Reshaping a small helical binder against YabP

The binder covered a patch of strands and loops on YabP, a sporulation protein from Bacillota. This surface combined exposed backbone with hydrophobic side chains and several charged ones. All structures and effects on binding described here were computational estimates, and none was tested by experiment.

Target sequence: MSVSGRSNLMQSNSSKHTINLIERKTLCVTAVDEVVSFDDTTVTLSVSDRFLNISGSELSVTKLSLQEGEIVITGDIDAVVYFEQAKRKSVLGRLKK

Starting binder, 88 residues: SERERRILRYLRNALIIRLDKRYGKGNNFEASREEYEAVAREVVEEAAEKYGLSEEEKRRFMELLLRVEPDGGIIYRENVLRFFAALQ

A model of the two together, with the target as the first chain:
């Protein structure tokens, strides 16, 4: 059975993770699972098995739909970096005995 | 002040994120005034822990967030964004 039926009016990347950085001022991210942390210089997102760190200045969340997995961040964007989620938990775990 | 500006940006982003998580609908959120006020209290308490706010500061930020006005009884993302944009 054909699954899509070629309904091309769907967003072509609704199931895929994408980032689209425009003029280092606007970042559009899809397939976002969660907003992990934020302030005006850093936003960290959960995307599948990775964290995505967005760093810059005067960062603002201007659109968000976790139901659709989309976020738009505006500001002065300096860096976009993926890293593994496992790094986070080991620091506090070492102090517990 | 610089500290106040950082706190205001935090409050704006925290409101957007929590309201979408709790009351998300399509590509926006829809919250009653009561629902918005409950989230605003949570966000101010969170900011108080993060930035070390005094009780006076907490009251002032909470009073400020209560000035966000609904459209037809509903607070949407744009109501929050417009309010914060007007604060500069």
């Amino acid at each position: 059975m054909s699954v899509s039926g070629r309904s091309n009016l769907m967003q072509s990347n609704s199931s895929k993770h994408t980032i689209n950085l425009i003029e280092r001022k606007t970042l559009c991210v899809t397939a976002v699972d969660e907003v992990v942390s934020f302030d005006d210089t850093t936003v960290t997102l959960s995307v599948s098995d990775r964290f995505l760190n967005i760093s810059g200045s005067e960062l603002s969340v201007t659109k968000l739909s976790l139901q659709e997995g989309e976020i738009v961040i505006t500001g002065d964007i300096d860096a976009v970096v993926y890293f593994e989620q496992a790094k986070r938990k080991s620091v506090l775990g070492r102090l517990k005995k | 002040s610089e500290r106040e500006r950082r706190i205001l940006r935090y409050l704006r982003n925290a409101l957007i994120i929590r309201l979408d998580k709790r009351y998300g609908k399509g590509n926006n959120f829809e919250a009653s005034r009561e629902e918005y006020e409950a989230v605003a209290r949570e966000v101010v308490e969170e900011a108080a822990e993060k930035y070390g706010l005094s009780e006076e500061e907490k009251r002032r930020f909470m009073e400020l967030l209560l000035r966000v006005e609904p459209d037809g009884g509903i607070i949407y993302r744009e109501n929050v964004l417009r309010f914060f944009a007007a604060l500069q």

The binder's first helix lay across the target's Phe38 and the stretch from Glu58 to Leu66, while the following loop and the fourth helix supplied further contacts. Each variant introduced mutations into the binder and was compared with the working design, the best found up to that point.

The first variant changed asparagine 13 to leucine and asparagine 27 to tyrosine. Asn13 had rested against the target's Phe38, Ser60 and Val61 and hydrogen-bonded to the backbone of Leu59 and Val61; Asn27 had only grazed Leu64, Ser65 and Glu68. The pair was predicted to be very harmful. No reliable bound arrangement emerged. Leucine's side chain cannot form hydrogen bonds, a plausible cause, although either mutation could have been responsible.

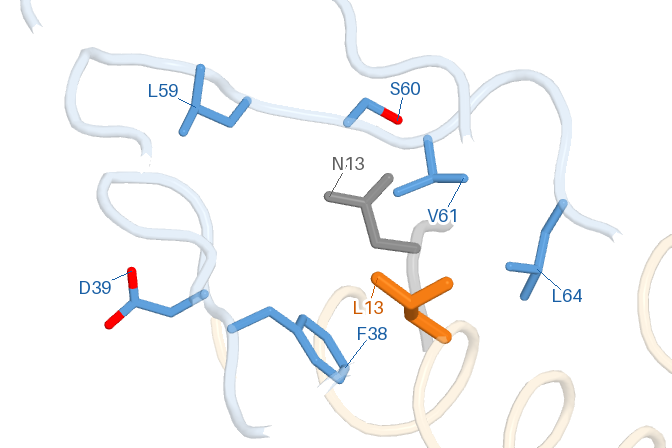
Asparagine 13 to leucine near target Phe38, Leu59 and Val61, with the old side chain gray, the new one orange and target residues blue. These views use one predicted model apiece and draw its polar contacts as dashes; some don't hold up in repeat predictions, and the text doesn't count them.

Next came arginine 12 to glutamine, at a helix position that had leaned on the target's Ser60. The modelled interaction got stronger, and the mutation was kept. Glutamine merely brushed Ser60 and Val61, so new contacts did not explain the gain.

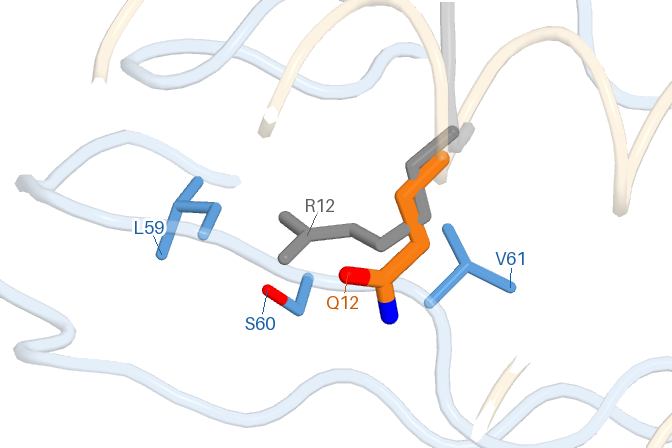
Arginine 12 to glutamine beside target Leu59, Ser60 and Val61.

Arginine 6 to lysine was then combined with glycine 26 to tyrosine. Arg6 had formed a salt bridge with the target's Asp40, and the backbone of Gly26, in the loop, had hydrogen-bonded to Ser65 and Gln67. Predicted binding fell sharply. Lysine touched Asp40 without the bridge, and tyrosine kept only a faint contact with Gln67. Either loss might have mattered.

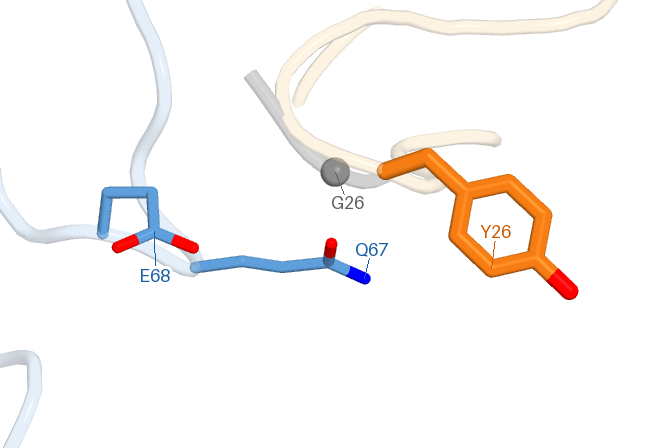
Glycine 26 to tyrosine near target Gln67 and Glu68.

Another variant changed arginine 9 to histidine. The arginine had lain against the target's Asp40 and Glu58, making a salt bridge with Asp40. This mutation was predicted to be harmful. Histidine gained hydrogen bonds to Ser60 and the backbone of Glu58 and Leu59, and binder Arg5 paired with Glu58, but the Asp40 bridge disappeared. A mostly neutral ring probably suited these acidic neighbors less well.

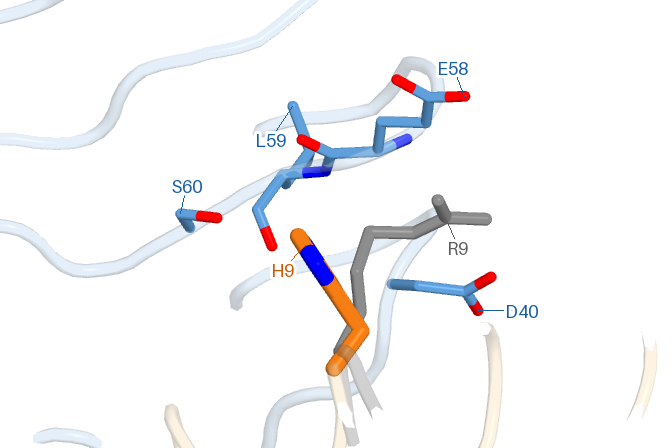
Arginine 9 to histidine among target Asp40, Glu58, Leu59 and Ser60.

Isoleucine 16 to phenylalanine altered a helix residue that sat against the target's Val61. The modelled interaction became much weaker. The binder could no longer be placed with confidence, suggesting that the larger, rigid ring did not fit.

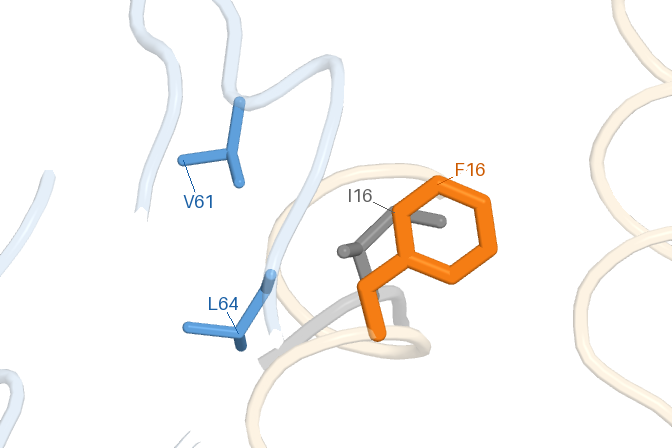
Isoleucine 16 to phenylalanine near target Val61 and Leu64.

Arginine 6 to lysine was then tried alone, again replacing the salt-bridge partner of the target's Asp40. It was predicted to be harmless, with no real gain, and was not adopted. Lysine scarcely reached Asp40, so that bridge seemed dispensable. This implicated Tyr26 in the earlier pair, perhaps because the loop needed glycine's flexibility to present its backbone.

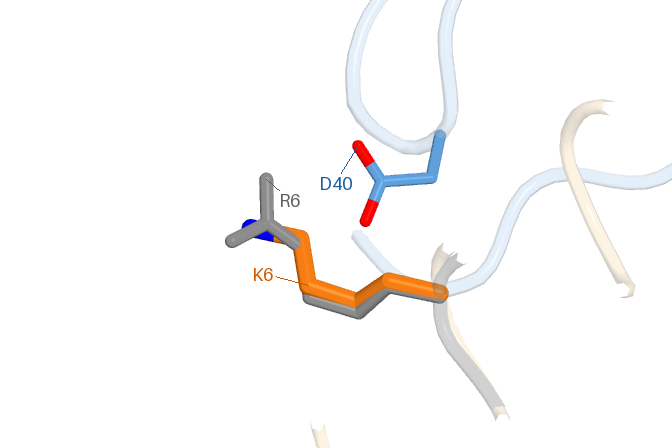
Arginine 6 to lysine beside target Asp40, with the old binder laid onto the new pose.

The next variant joined aspartate 20 to serine with serine 32 to threonine. Asp20 had touched the target's Leu64 and hydrogen-bonded to the backbone of Leu66, whereas Ser32 had no steady target contact. Together they were predicted to be helpful, and both entered the working design. Ser20 touched Leu64 and bonded to its backbone, Thr32 made no lasting contact, and binder Gly24 lost its backbone bond to Gln67. Removing a charge beside a leucine may have helped, but the mutations were not separated.

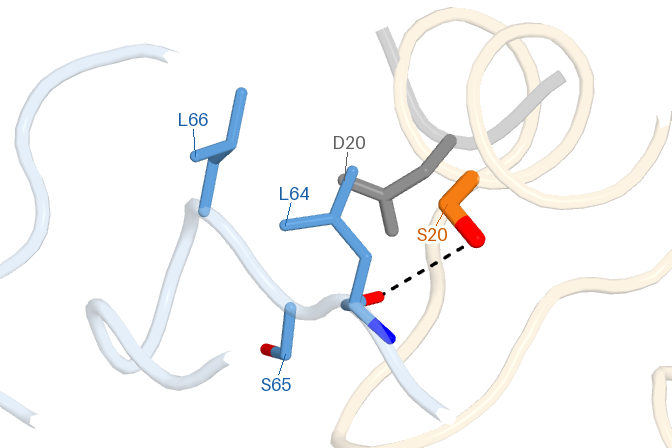
Aspartate 20 to serine near target Leu64, Ser65 and Leu66.

Asparagine 13 to arginine and isoleucine 16 to arginine followed. Asn13 had contacted the target's Phe38 and Ser60 and bonded to the Leu59 and Val61 backbone, while Ile16 had adjoined Val61. The predicted interaction weakened greatly, leaving no dependable model of the complex. Long, charged side chains were probably hard to accommodate in this close-fitting, largely nonpolar area, though their separate effects remained unknown.

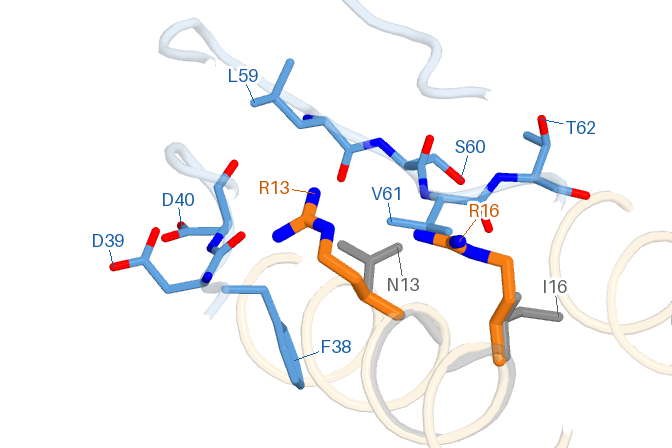
Asparagine 13 to arginine and isoleucine 16 to arginine near target Phe38 and Leu59 to Thr62, with the variant laid onto the earlier design's pose.

Arginine 9 to histidine was revisited in the updated design, where Arg9 touched the target's Asp40 and Glu58 without a salt bridge. The modelled interaction got weaker. Histidine retained both contacts and bonded to Ser60 and the Leu59 backbone, so the contacts did not account for the loss. General attraction between positive and negative charges might have.

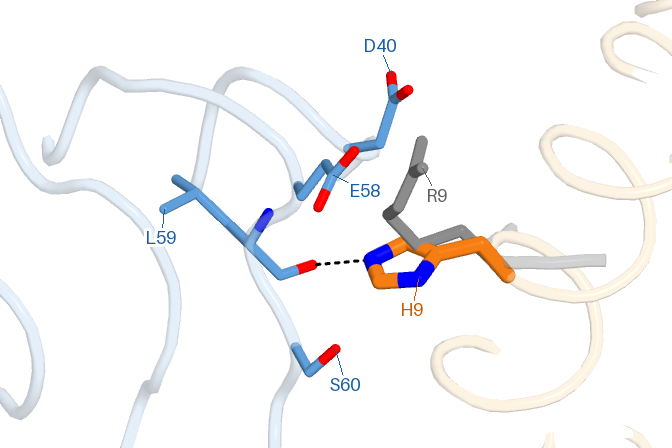
Arginine 9 to histidine beside target Asp40 and Glu58 to Ser60.

Serine 20 to alanine removed a hydroxyl from a residue that touched the target's Leu64 and bonded to its backbone. The change was predicted to be helpful and was carried forward. Alanine kept the Leu64 contact without the hydrogen bond. A small nonpolar group apparently suited this hydrophobic neighbor better than a polar one, which must shed water on binding.

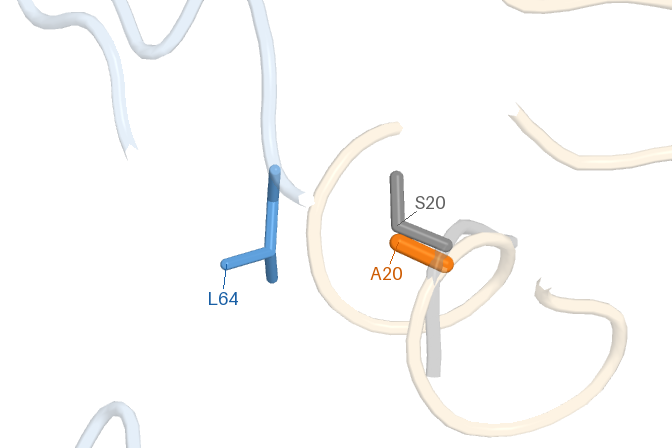
Serine 20 to alanine beside target Leu64.

In the loop, glycine 24 to threonine was paired with lysine 25 to serine. Both original residues had only skimmed the target's Gln67. Modelled binding became far weaker, and the binder's placement was uncertain. Such light contacts explained little, but branched threonine may have disfavored a turn that glycine allowed.

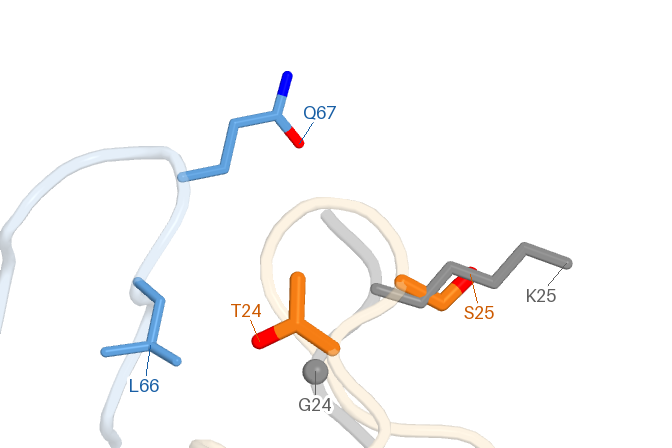
Glycine 24 to threonine and lysine 25 to serine near target Leu66 and Gln67.

A further variant changed lysine 21 to glutamate and arginine 77 to glutamine. Lys21 had made a salt bridge with the target's Glu34 and bonded to the Val35 backbone; Arg77, on the fourth helix, had touched Lys63 and bonded to the Thr62 backbone. The predicted interaction was essentially unchanged, so the working design stood. Glu21 settled against Leu66, Gln77 touched Lys63 and bonded to the Leu64 backbone, and binder Ile17 lost contact with Val61. Gains and losses may have balanced.

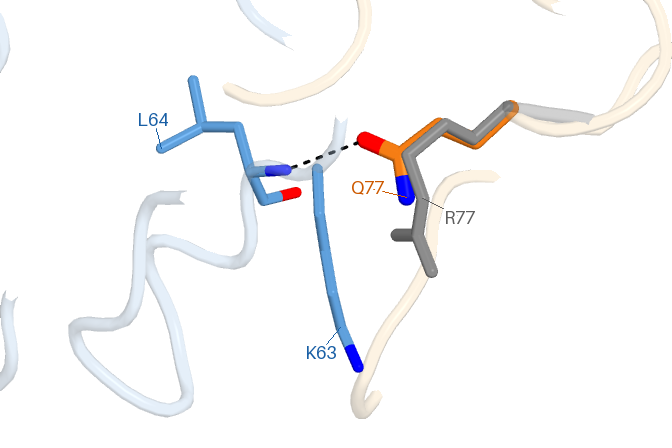
Arginine 77 to glutamine near target Lys63 and Leu64, with the old binder laid onto the new pose.

Leucine 81 to valine shortened a fourth-helix side chain that rested on the target's Thr62. It was predicted to be very harmful. Valine hardly reached Thr62, suggesting that leucine's length mattered; valine's poorer fit in helices may have added to the cost.

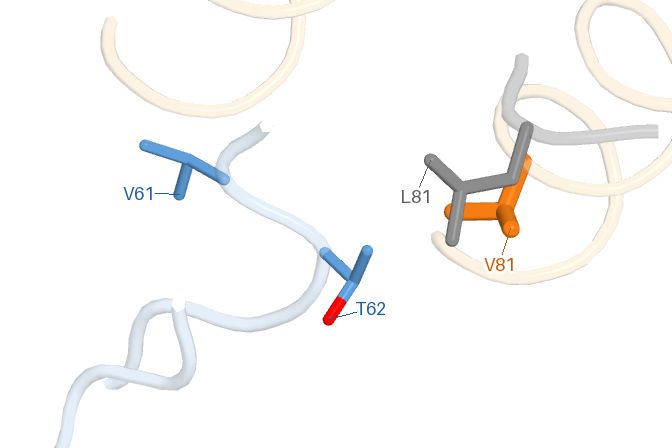
Leucine 81 to valine near target Val61 and Thr62.

Arginine 9 to histidine was next combined with asparagine 27 to tyrosine. Arg9 had contacted the target's Asp40 and Glu58, and Asn27 its Lys63. The modelled interaction got much weaker. Yet histidine kept both contacts, tyrosine spread across Lys63, Ser65, Glu68 and Glu70 with a hydrogen bond to Glu70, and binder Lys21 reached Leu66. These additions did not explain the decline. It exceeded those seen with histidine alone in earlier designs, hinting that tyrosine contributed.

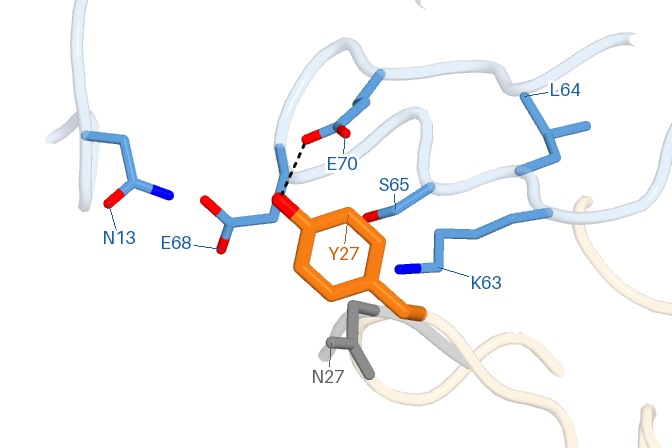
Asparagine 27 to tyrosine near the target's Asn13, Lys63 to Ser65, Glu68 and Glu70.

The same positions then received arginine 9 to lysine and asparagine 27 to aspartate, again replacing the neighbors of the target's Asp40, Glu58 and Lys63. This pair was predicted to be helpful and became part of the working design. Lys9 lay along Asp40, Glu58, Leu59 and Ser60, hydrogen-bonding to Ser60, while Asp27 formed a salt bridge with Lys63. Binder Tyr10 and Lys50 also gained contact with Asp39. Each new side chain complemented the nearby target charge, a likely benefit, though neither was tested alone.

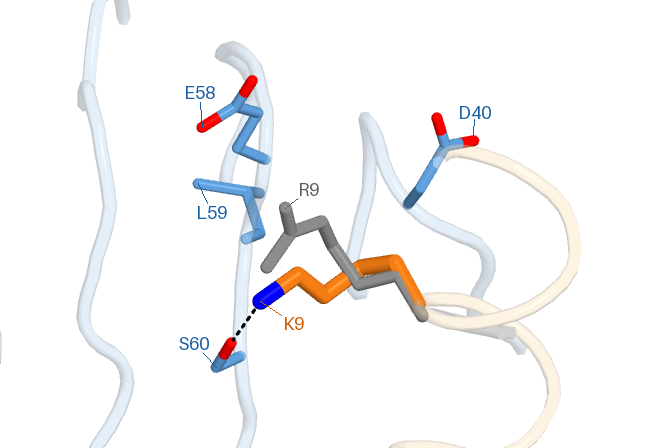
Arginine 9 to lysine among target Asp40, Glu58, Leu59 and Ser60.

Lysine 9 to histidine replaced the side chain now spanning the target's Asp40 and Glu58 to Ser60. Predicted binding weakened, and lysine was retained. Histidine kept the Glu58 contact and the Ser60 hydrogen bond but lost touch with Asp40 and Leu59, again suggesting a preference for length and positive charge.

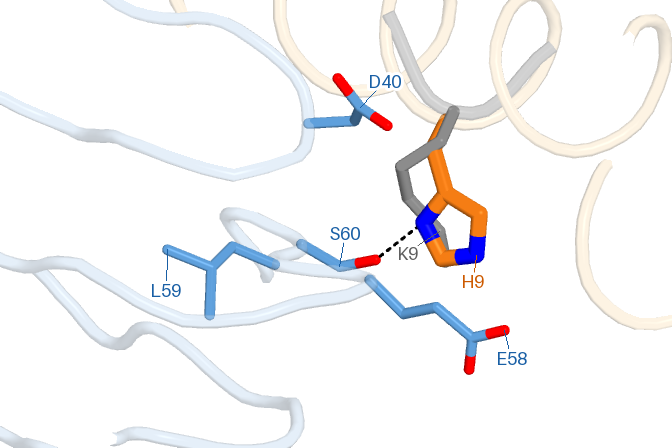
Lysine 9 to histidine near target Asp40, Glu58, Leu59 and Ser60.

The best design overall carried Lys9, Gln12, Ala20, Asp27 and Thr32. It was predicted to bind far better than the starting binder, with a confidently modelled interface.

Final binder: SERERRILKYLQNALIIRLAKRYGKGDNFEATREEYEAVAREVVEEAAEKYGLSEEEKRRFMELLLRVEPDGGIIYRENVLRFFAALQ

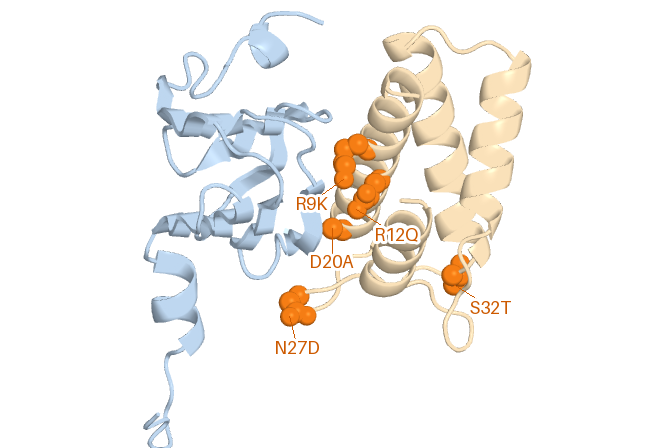
The whole final complex, with the target pale blue, the binder pale orange and side chains that differ from the start as orange spheres.

For this target, the predictions favored a helix that covered Phe38, Val61 and Leu64 with closely fitting nonpolar residues: the binder's Tyr10, Ala14, Ile16, Ile17 and a small Ala20, of which only positions 16 and 20 were varied. Among them, binder Asn13 bonded to the backbone of target Asp39, Leu59 and Val61, and both variants that replaced it fared badly, though each carried another mutation. Binder Leu81 supplied the reach to cover target Thr62.

Around this center, the predictions favored a long, positive side chain at binder position 9 near target Asp40 and Glu58, accompanied by aspartate at 27 facing target Lys63, and glutamine over arginine at 12. They argued against histidine at 9, phenylalanine at 16, valine at 81 and, less directly, tyrosine at 27 or replacement of the loop glycines at 24 and 26. Matching size and charge was a better guide to predicted binding than simply adding contacts.